Engineer: This site on an anti-sigma factor from Williamsia mixes exposed hydrophobic side chains with charged ones. A binder has to cover the first kind without stranding the second away from water or a partner. The starting point is a 64-residue helical minibinder.

Target: MAAAGDVDRASEQHHVPAQVSVAASLPNLAVIRSVVESVLLTEDFSIADVSDVVLGVDEIATQIITRSRETDTVGCSLLAVPAGVAVEVRGVLRSASTLSTDGFGWHVVQTVADSVTIDVAGVAPDREVLVRLAKTRSTATGIDRPPL

Starting binder: MSSDEKWTIQEPVKVFLEIAEKYGLRGRKAKRALDDFEIDIELSKDENGEIVAESLLERVERRL

Analyst: Every structure and outcome here is computed, and nothing is measured. Binder helix 1 lies against target Phe104, His107, Val108, Thr111 and Val112. Helix 2 also meets Phe104 and reaches target Leu55, Asp58 and Glu59.

Engineer: Does the binder mutation Leu34→Asn improve binding, or is it a liability?

Analyst: It's a large predicted liability. Leu34 in helix 2 rests against target Leu55, Phe104, Gly105 and Val108, and the variant has no reliable placement. A polar amide probably suits that greasy surface poorly.

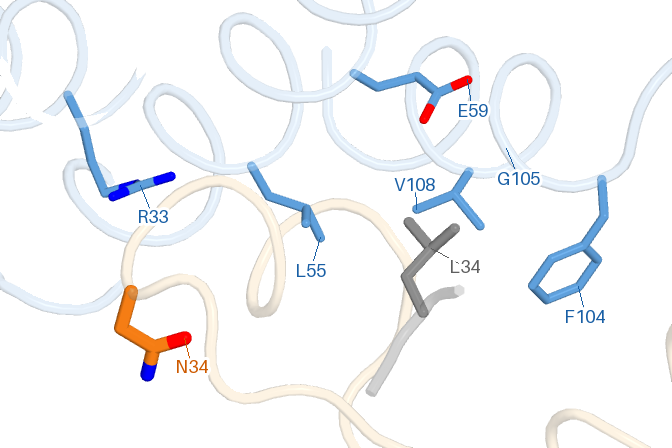
Leu34→Asn on the earlier pose, old side chain gray and new orange, with target residues including Leu55, Phe104 and Val108 in blue. Each close-up shows one of several predicted models, with close polar atoms joined by dashes; the discussion ignores those that don't recur across predictions.

Engineer: Is the variant with Ser3→Glu and Arg32→Gln worse at binding than the running best?

Analyst: No, it's predicted to be better, and both mutations carry forward. Neither loop position 3 nor helix 2 position 32 steadily touches the target, before or after, so contacts don't explain the gain.

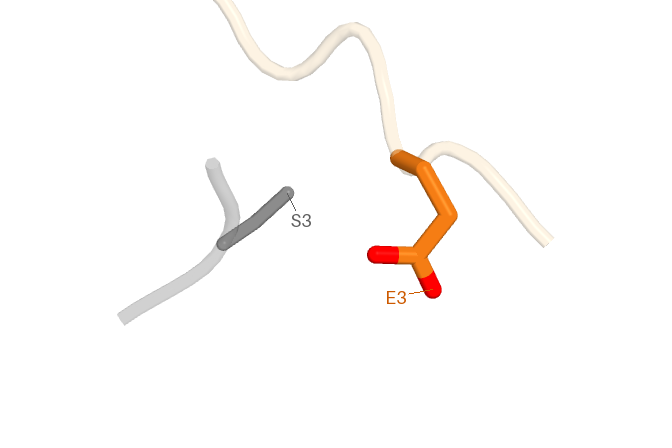
Ser3→Glu, with the old binder laid onto the new pose and no target residue close enough to draw.

Engineer: Would Ala30→Gly with Glu38→Asp make binding weaker or stronger?

Analyst: Much weaker, by prediction. In helix 2, Ala30 grazes target Leu55 and Glu38 leans on target Phe104; the variant's position is uncertain. Glycine may loosen the helix, but this trial can't separate the mutations.

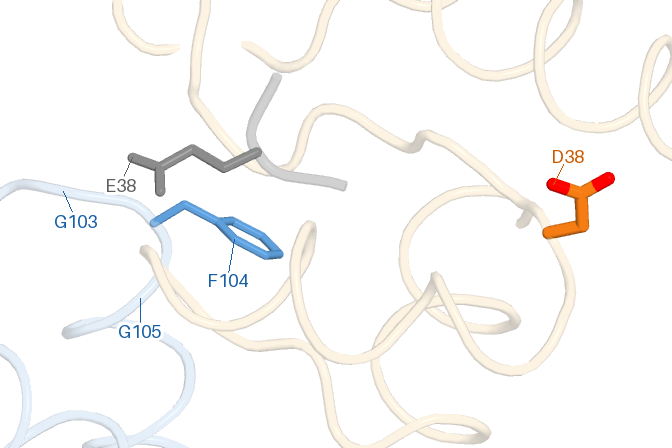
Glu38→Asp on the earlier pose, beside target Gly103, Phe104 and Gly105.

Engineer: Is Val60→Ala better, worse or the same for binding?

Analyst: Far worse in the model, with no dependable pose. Val60 in helix 3 has no steady target contact, so the interface offers no explanation. Its bulk may support the binder's own fold.

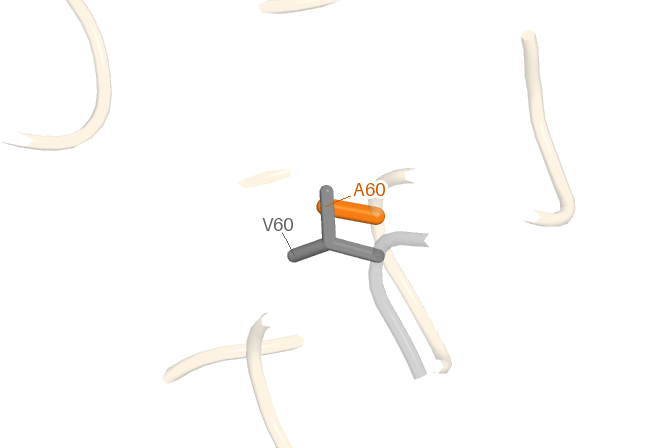
Val60→Ala, with no target residue near enough to show.

Engineer: Does Ala20→Val compromise recognition of the target?

Analyst: No, predicted recognition improves, and Val20 stays. Alanine at this helix 1 position makes no steady contact, whereas valine brushes target Ser51, and binder Phe16 now reaches target Leu55. The added bulk may seat the helix better.

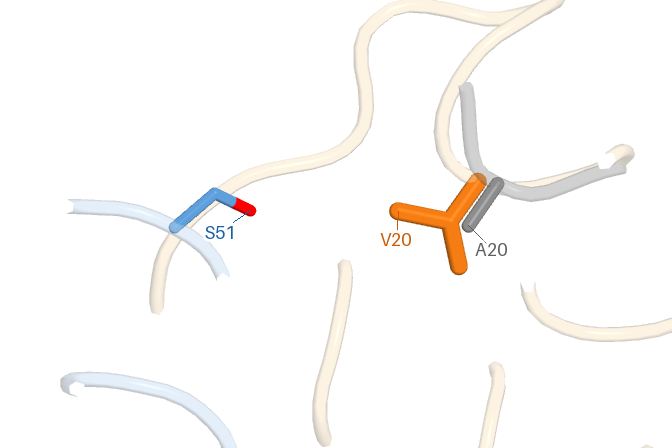
Ala20→Val beside target Ser51.

Engineer: Do Leu17→Arg and Lys31→Tyr together help binding, or hurt it?

Analyst: They're predicted to hurt it badly, leaving no clear pose. Leu17 in helix 1 covers target Thr111 and Val112, while Lys31 in helix 2 forms a salt bridge with target Glu59. Burying a new charge or losing that pairing could each be responsible.

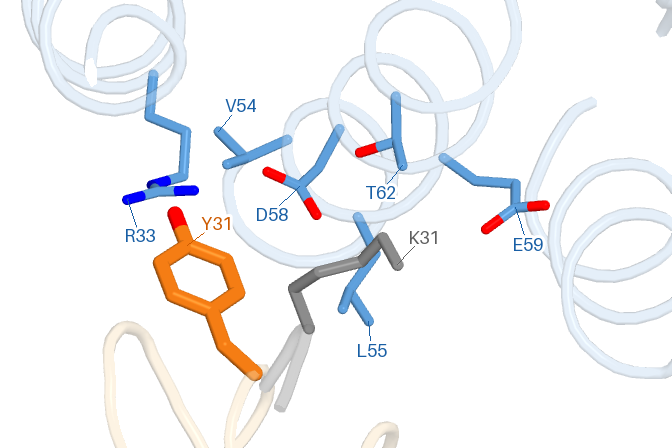
Lys31→Tyr near target Asp58, Glu59 and Thr62.

Engineer: Is the variant with Val13→Leu and Phe16→Arg worse than the running best?

Analyst: Yes, its computed binding is far worse. Both original helix 1 residues press against target Phe104 and Val108, and the variant can't be placed confidently. Leucine may crowd the patch, or arginine may bring charge where a nonpolar ring fits.

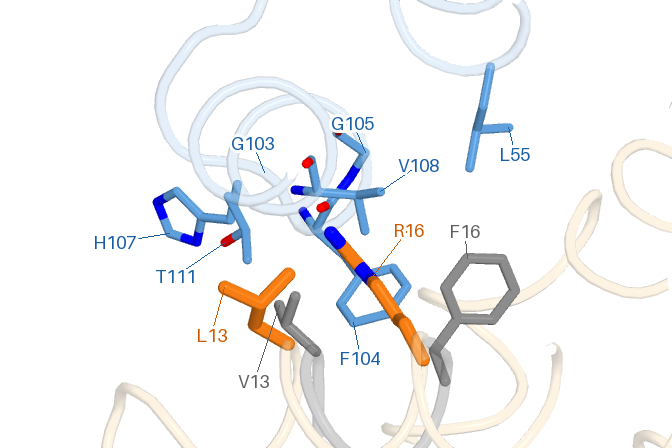
Val13→Leu and Phe16→Arg on the earlier pose, with target Leu55, Phe104, His107 and Val108.

Engineer: Would Glu38→Asp alone weaken binding or strengthen it?

Analyst: Strengthen it, the prediction says, so it joins the running best. The shorter acid keeps the contact with target Phe104, and binder Ile9 gains contacts with target Phe104 and His107, perhaps through closer seating. That points to Gly30 as the problem in the earlier pair, although that variant also lacks Val20.

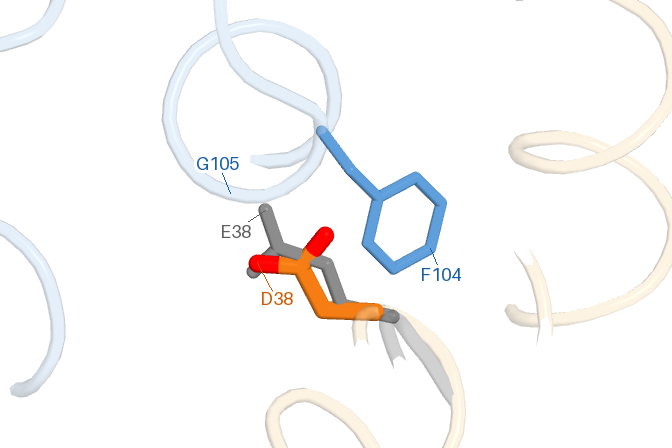
Glu38→Asp beside target Phe104 and Gly105.

Engineer: Is Arg28→Glu an improvement or a liability?

Analyst: A severe liability, as modelled. Arg28 in helix 2 lies against target Arg33 despite their like charges. Glutamate looks like a natural partner, yet yields no trustworthy pose. Charge pairing doesn't explain this; arginine's packing may matter more.

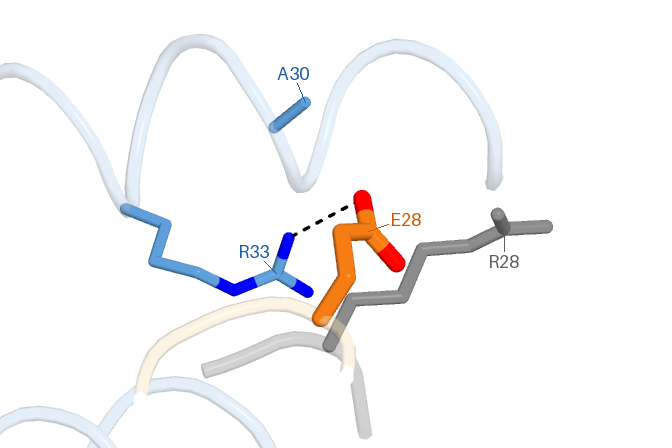
Arg28→Glu near target Ala30 and Arg33.

Engineer: Does the Lys31→Leu variant bind worse than the running best?

Analyst: Yes, far worse by prediction, with its placement unresolved. Lysine runs along target Asp58, Glu59 and Thr62. Leucine can't form the salt bridge to Glu59, which suggests this acidic patch wants a positive partner.

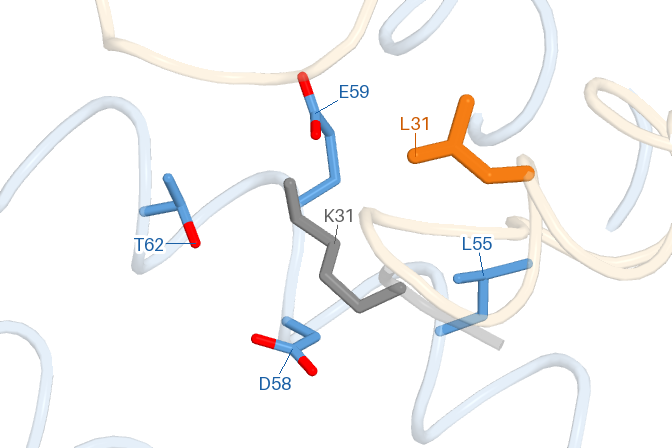
Lys31→Leu on the earlier pose, with target Leu55, Asp58, Glu59 and Thr62.

Engineer: Would the Ile41→Val variant bind more weakly or more strongly?

Analyst: Probably neither; the predictions are roughly equal, and Ile41 stays. Either side chain reaches target Phe104 from helix 2, so the extra carbon seems dispensable.

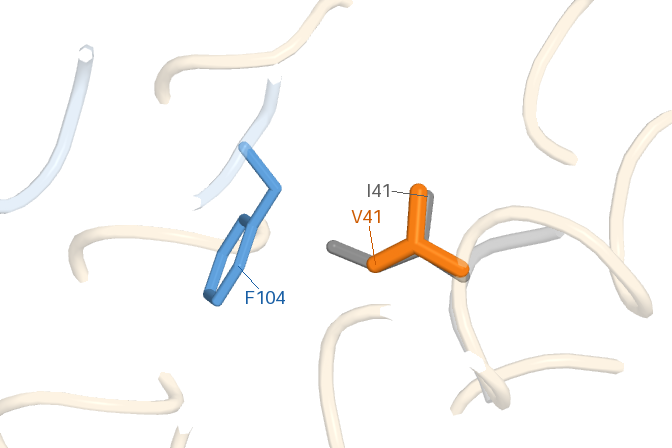
Ile41→Val beside target Phe104.

Engineer: Is Arg26→Tyr better, worse or the same as the running best?

Analyst: Much worse for computed binding. Arg26 sits in a loop against target Ile47, and the variant has no convincing pose. A rigid ring may not follow arginine's flexible chain, though that contact hardly explains so large a loss.

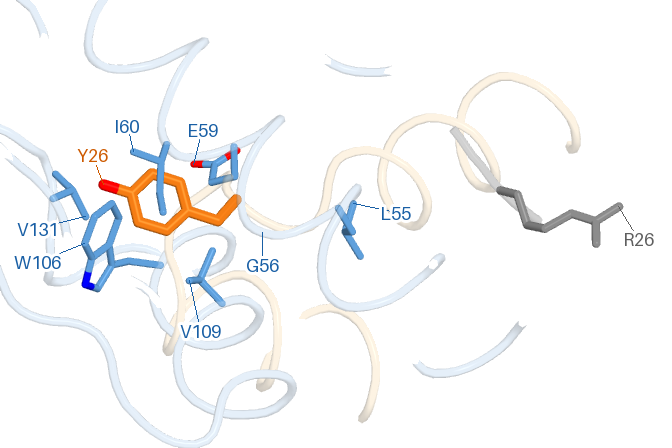
Arg26→Tyr on the earlier pose, with target residues including Leu55, Glu59 and Trp106.

Engineer: Does Phe37→Tyr compromise recognition?

Analyst: Yes, predicted recognition suffers greatly. Phe37 in helix 2 meets target Phe104, while the tyrosine variant has no settled placement. The only addition is a hydroxyl, which may lack room or a hydrogen-bond partner.

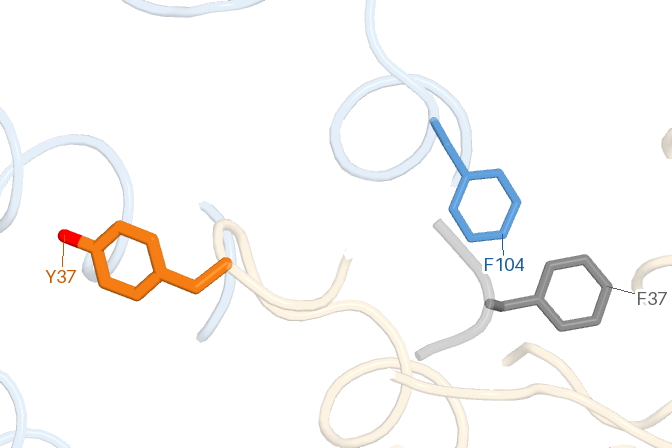
Phe37→Tyr on the earlier pose, beside target Phe104.

Engineer: Do Pro12→Lys and Phe16→Leu improve binding, or are they a liability?

Analyst: A large liability in the model, with no reliable pose. In helix 1, Pro12 now only skims target Phe104, while Phe16 spans target Leu55, Phe104 and Val108. Leucine may be too small for that span, but the new lysine could also be responsible.

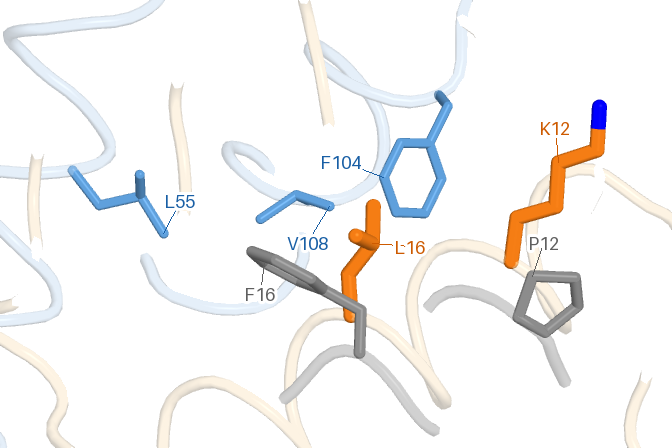
Pro12→Lys and Phe16→Leu on the earlier pose, with target Leu55, Phe104 and Val108.

Engineer: Is the Val13→Ile variant worse at binding than the running best?

Analyst: Yes, it's predicted to be worse. Isoleucine keeps target Phe104, His107 and Thr111 but loses Val108. Binder Leu17 also loses target Thr111, and binder Arg26 loses target Ile47. The larger side chain seems to nudge the binder out of position.

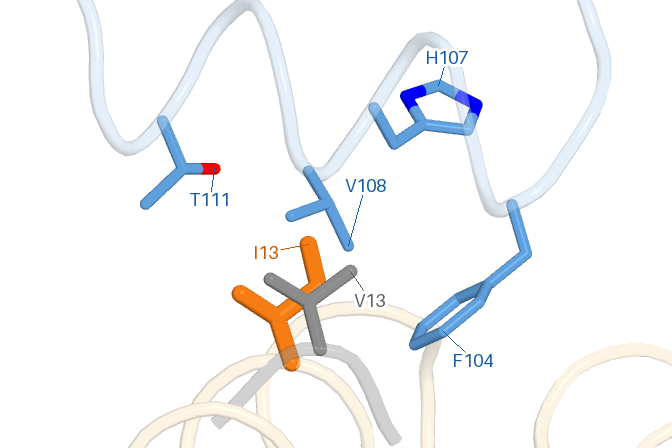
Val13→Ile among target Phe104, His107, Val108 and Thr111.

Engineer: Would Ala30→Val make binding weaker or stronger?

Analyst: The expectation is much weaker. Alanine just reaches target Leu55, and valine leaves the pose in doubt. Valine is bulkier and, like glycine, favors helices less than alanine, so this position may need a small helix former.

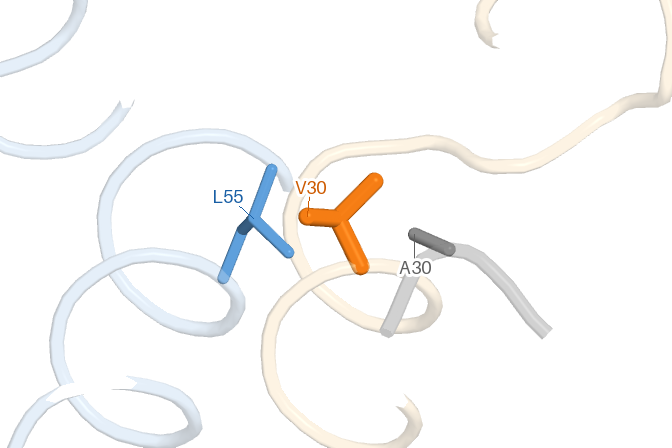
Ala30→Val on the earlier pose, beside target Leu55.

Engineer: Is Phe16→Arg with Asp38→Leu better, worse or the same?

Analyst: Far worse for predicted binding, with no credible placement. Both original residues touch target Phe104. Losing the Phe16 ring is a plausible cause, since every variant replacing it fares badly, but each also carries another mutation.

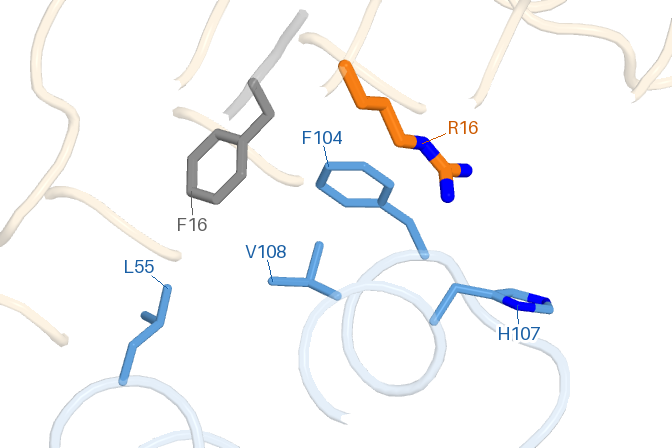
Phe16→Arg on the earlier pose, with target Leu55, Phe104, His107 and Val108.

Engineer: Which design is best overall?

Analyst: The one carrying Ser3→Glu, Ala20→Val, Arg32→Gln and Glu38→Asp. It's predicted to bind far better than the start, with a confidently modelled interface.

Final binder: MSEDEKWTIQEPVKVFLEIVEKYGLRGRKAKQALDDFDIDIELSKDENGEIVAESLLERVERRL

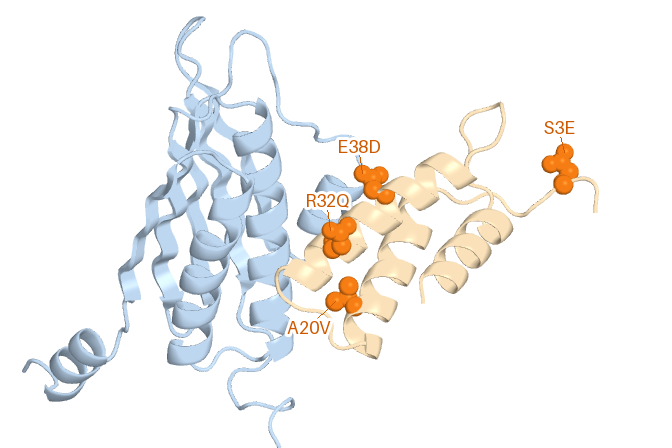
The final complex, target pale blue and binder pale orange, with side chains that differ from the start as orange spheres.

Engineer: What does this target want from a binder?

Analyst: The predictions favor a closely fitted nonpolar face over target Leu55, Phe104, Val108 and their neighbors, built from binder Ile9, Val13, Phe16, Leu17, Leu34 and Phe37, with isoleucine or valine at 41. The case for Phe16 and Leu17 rests on contacts and paired mutations.

Around that face, they favor binder Lys31 opposite target Glu59, arginines at 26 and 28, valine at 20, alanine at 30 and aspartate at 38. They argue against added polar groups at 34 or 37, extra bulk at 13 or 30, reversing the charge at 28, and trimming binder Val60 just because it makes no steady target contact.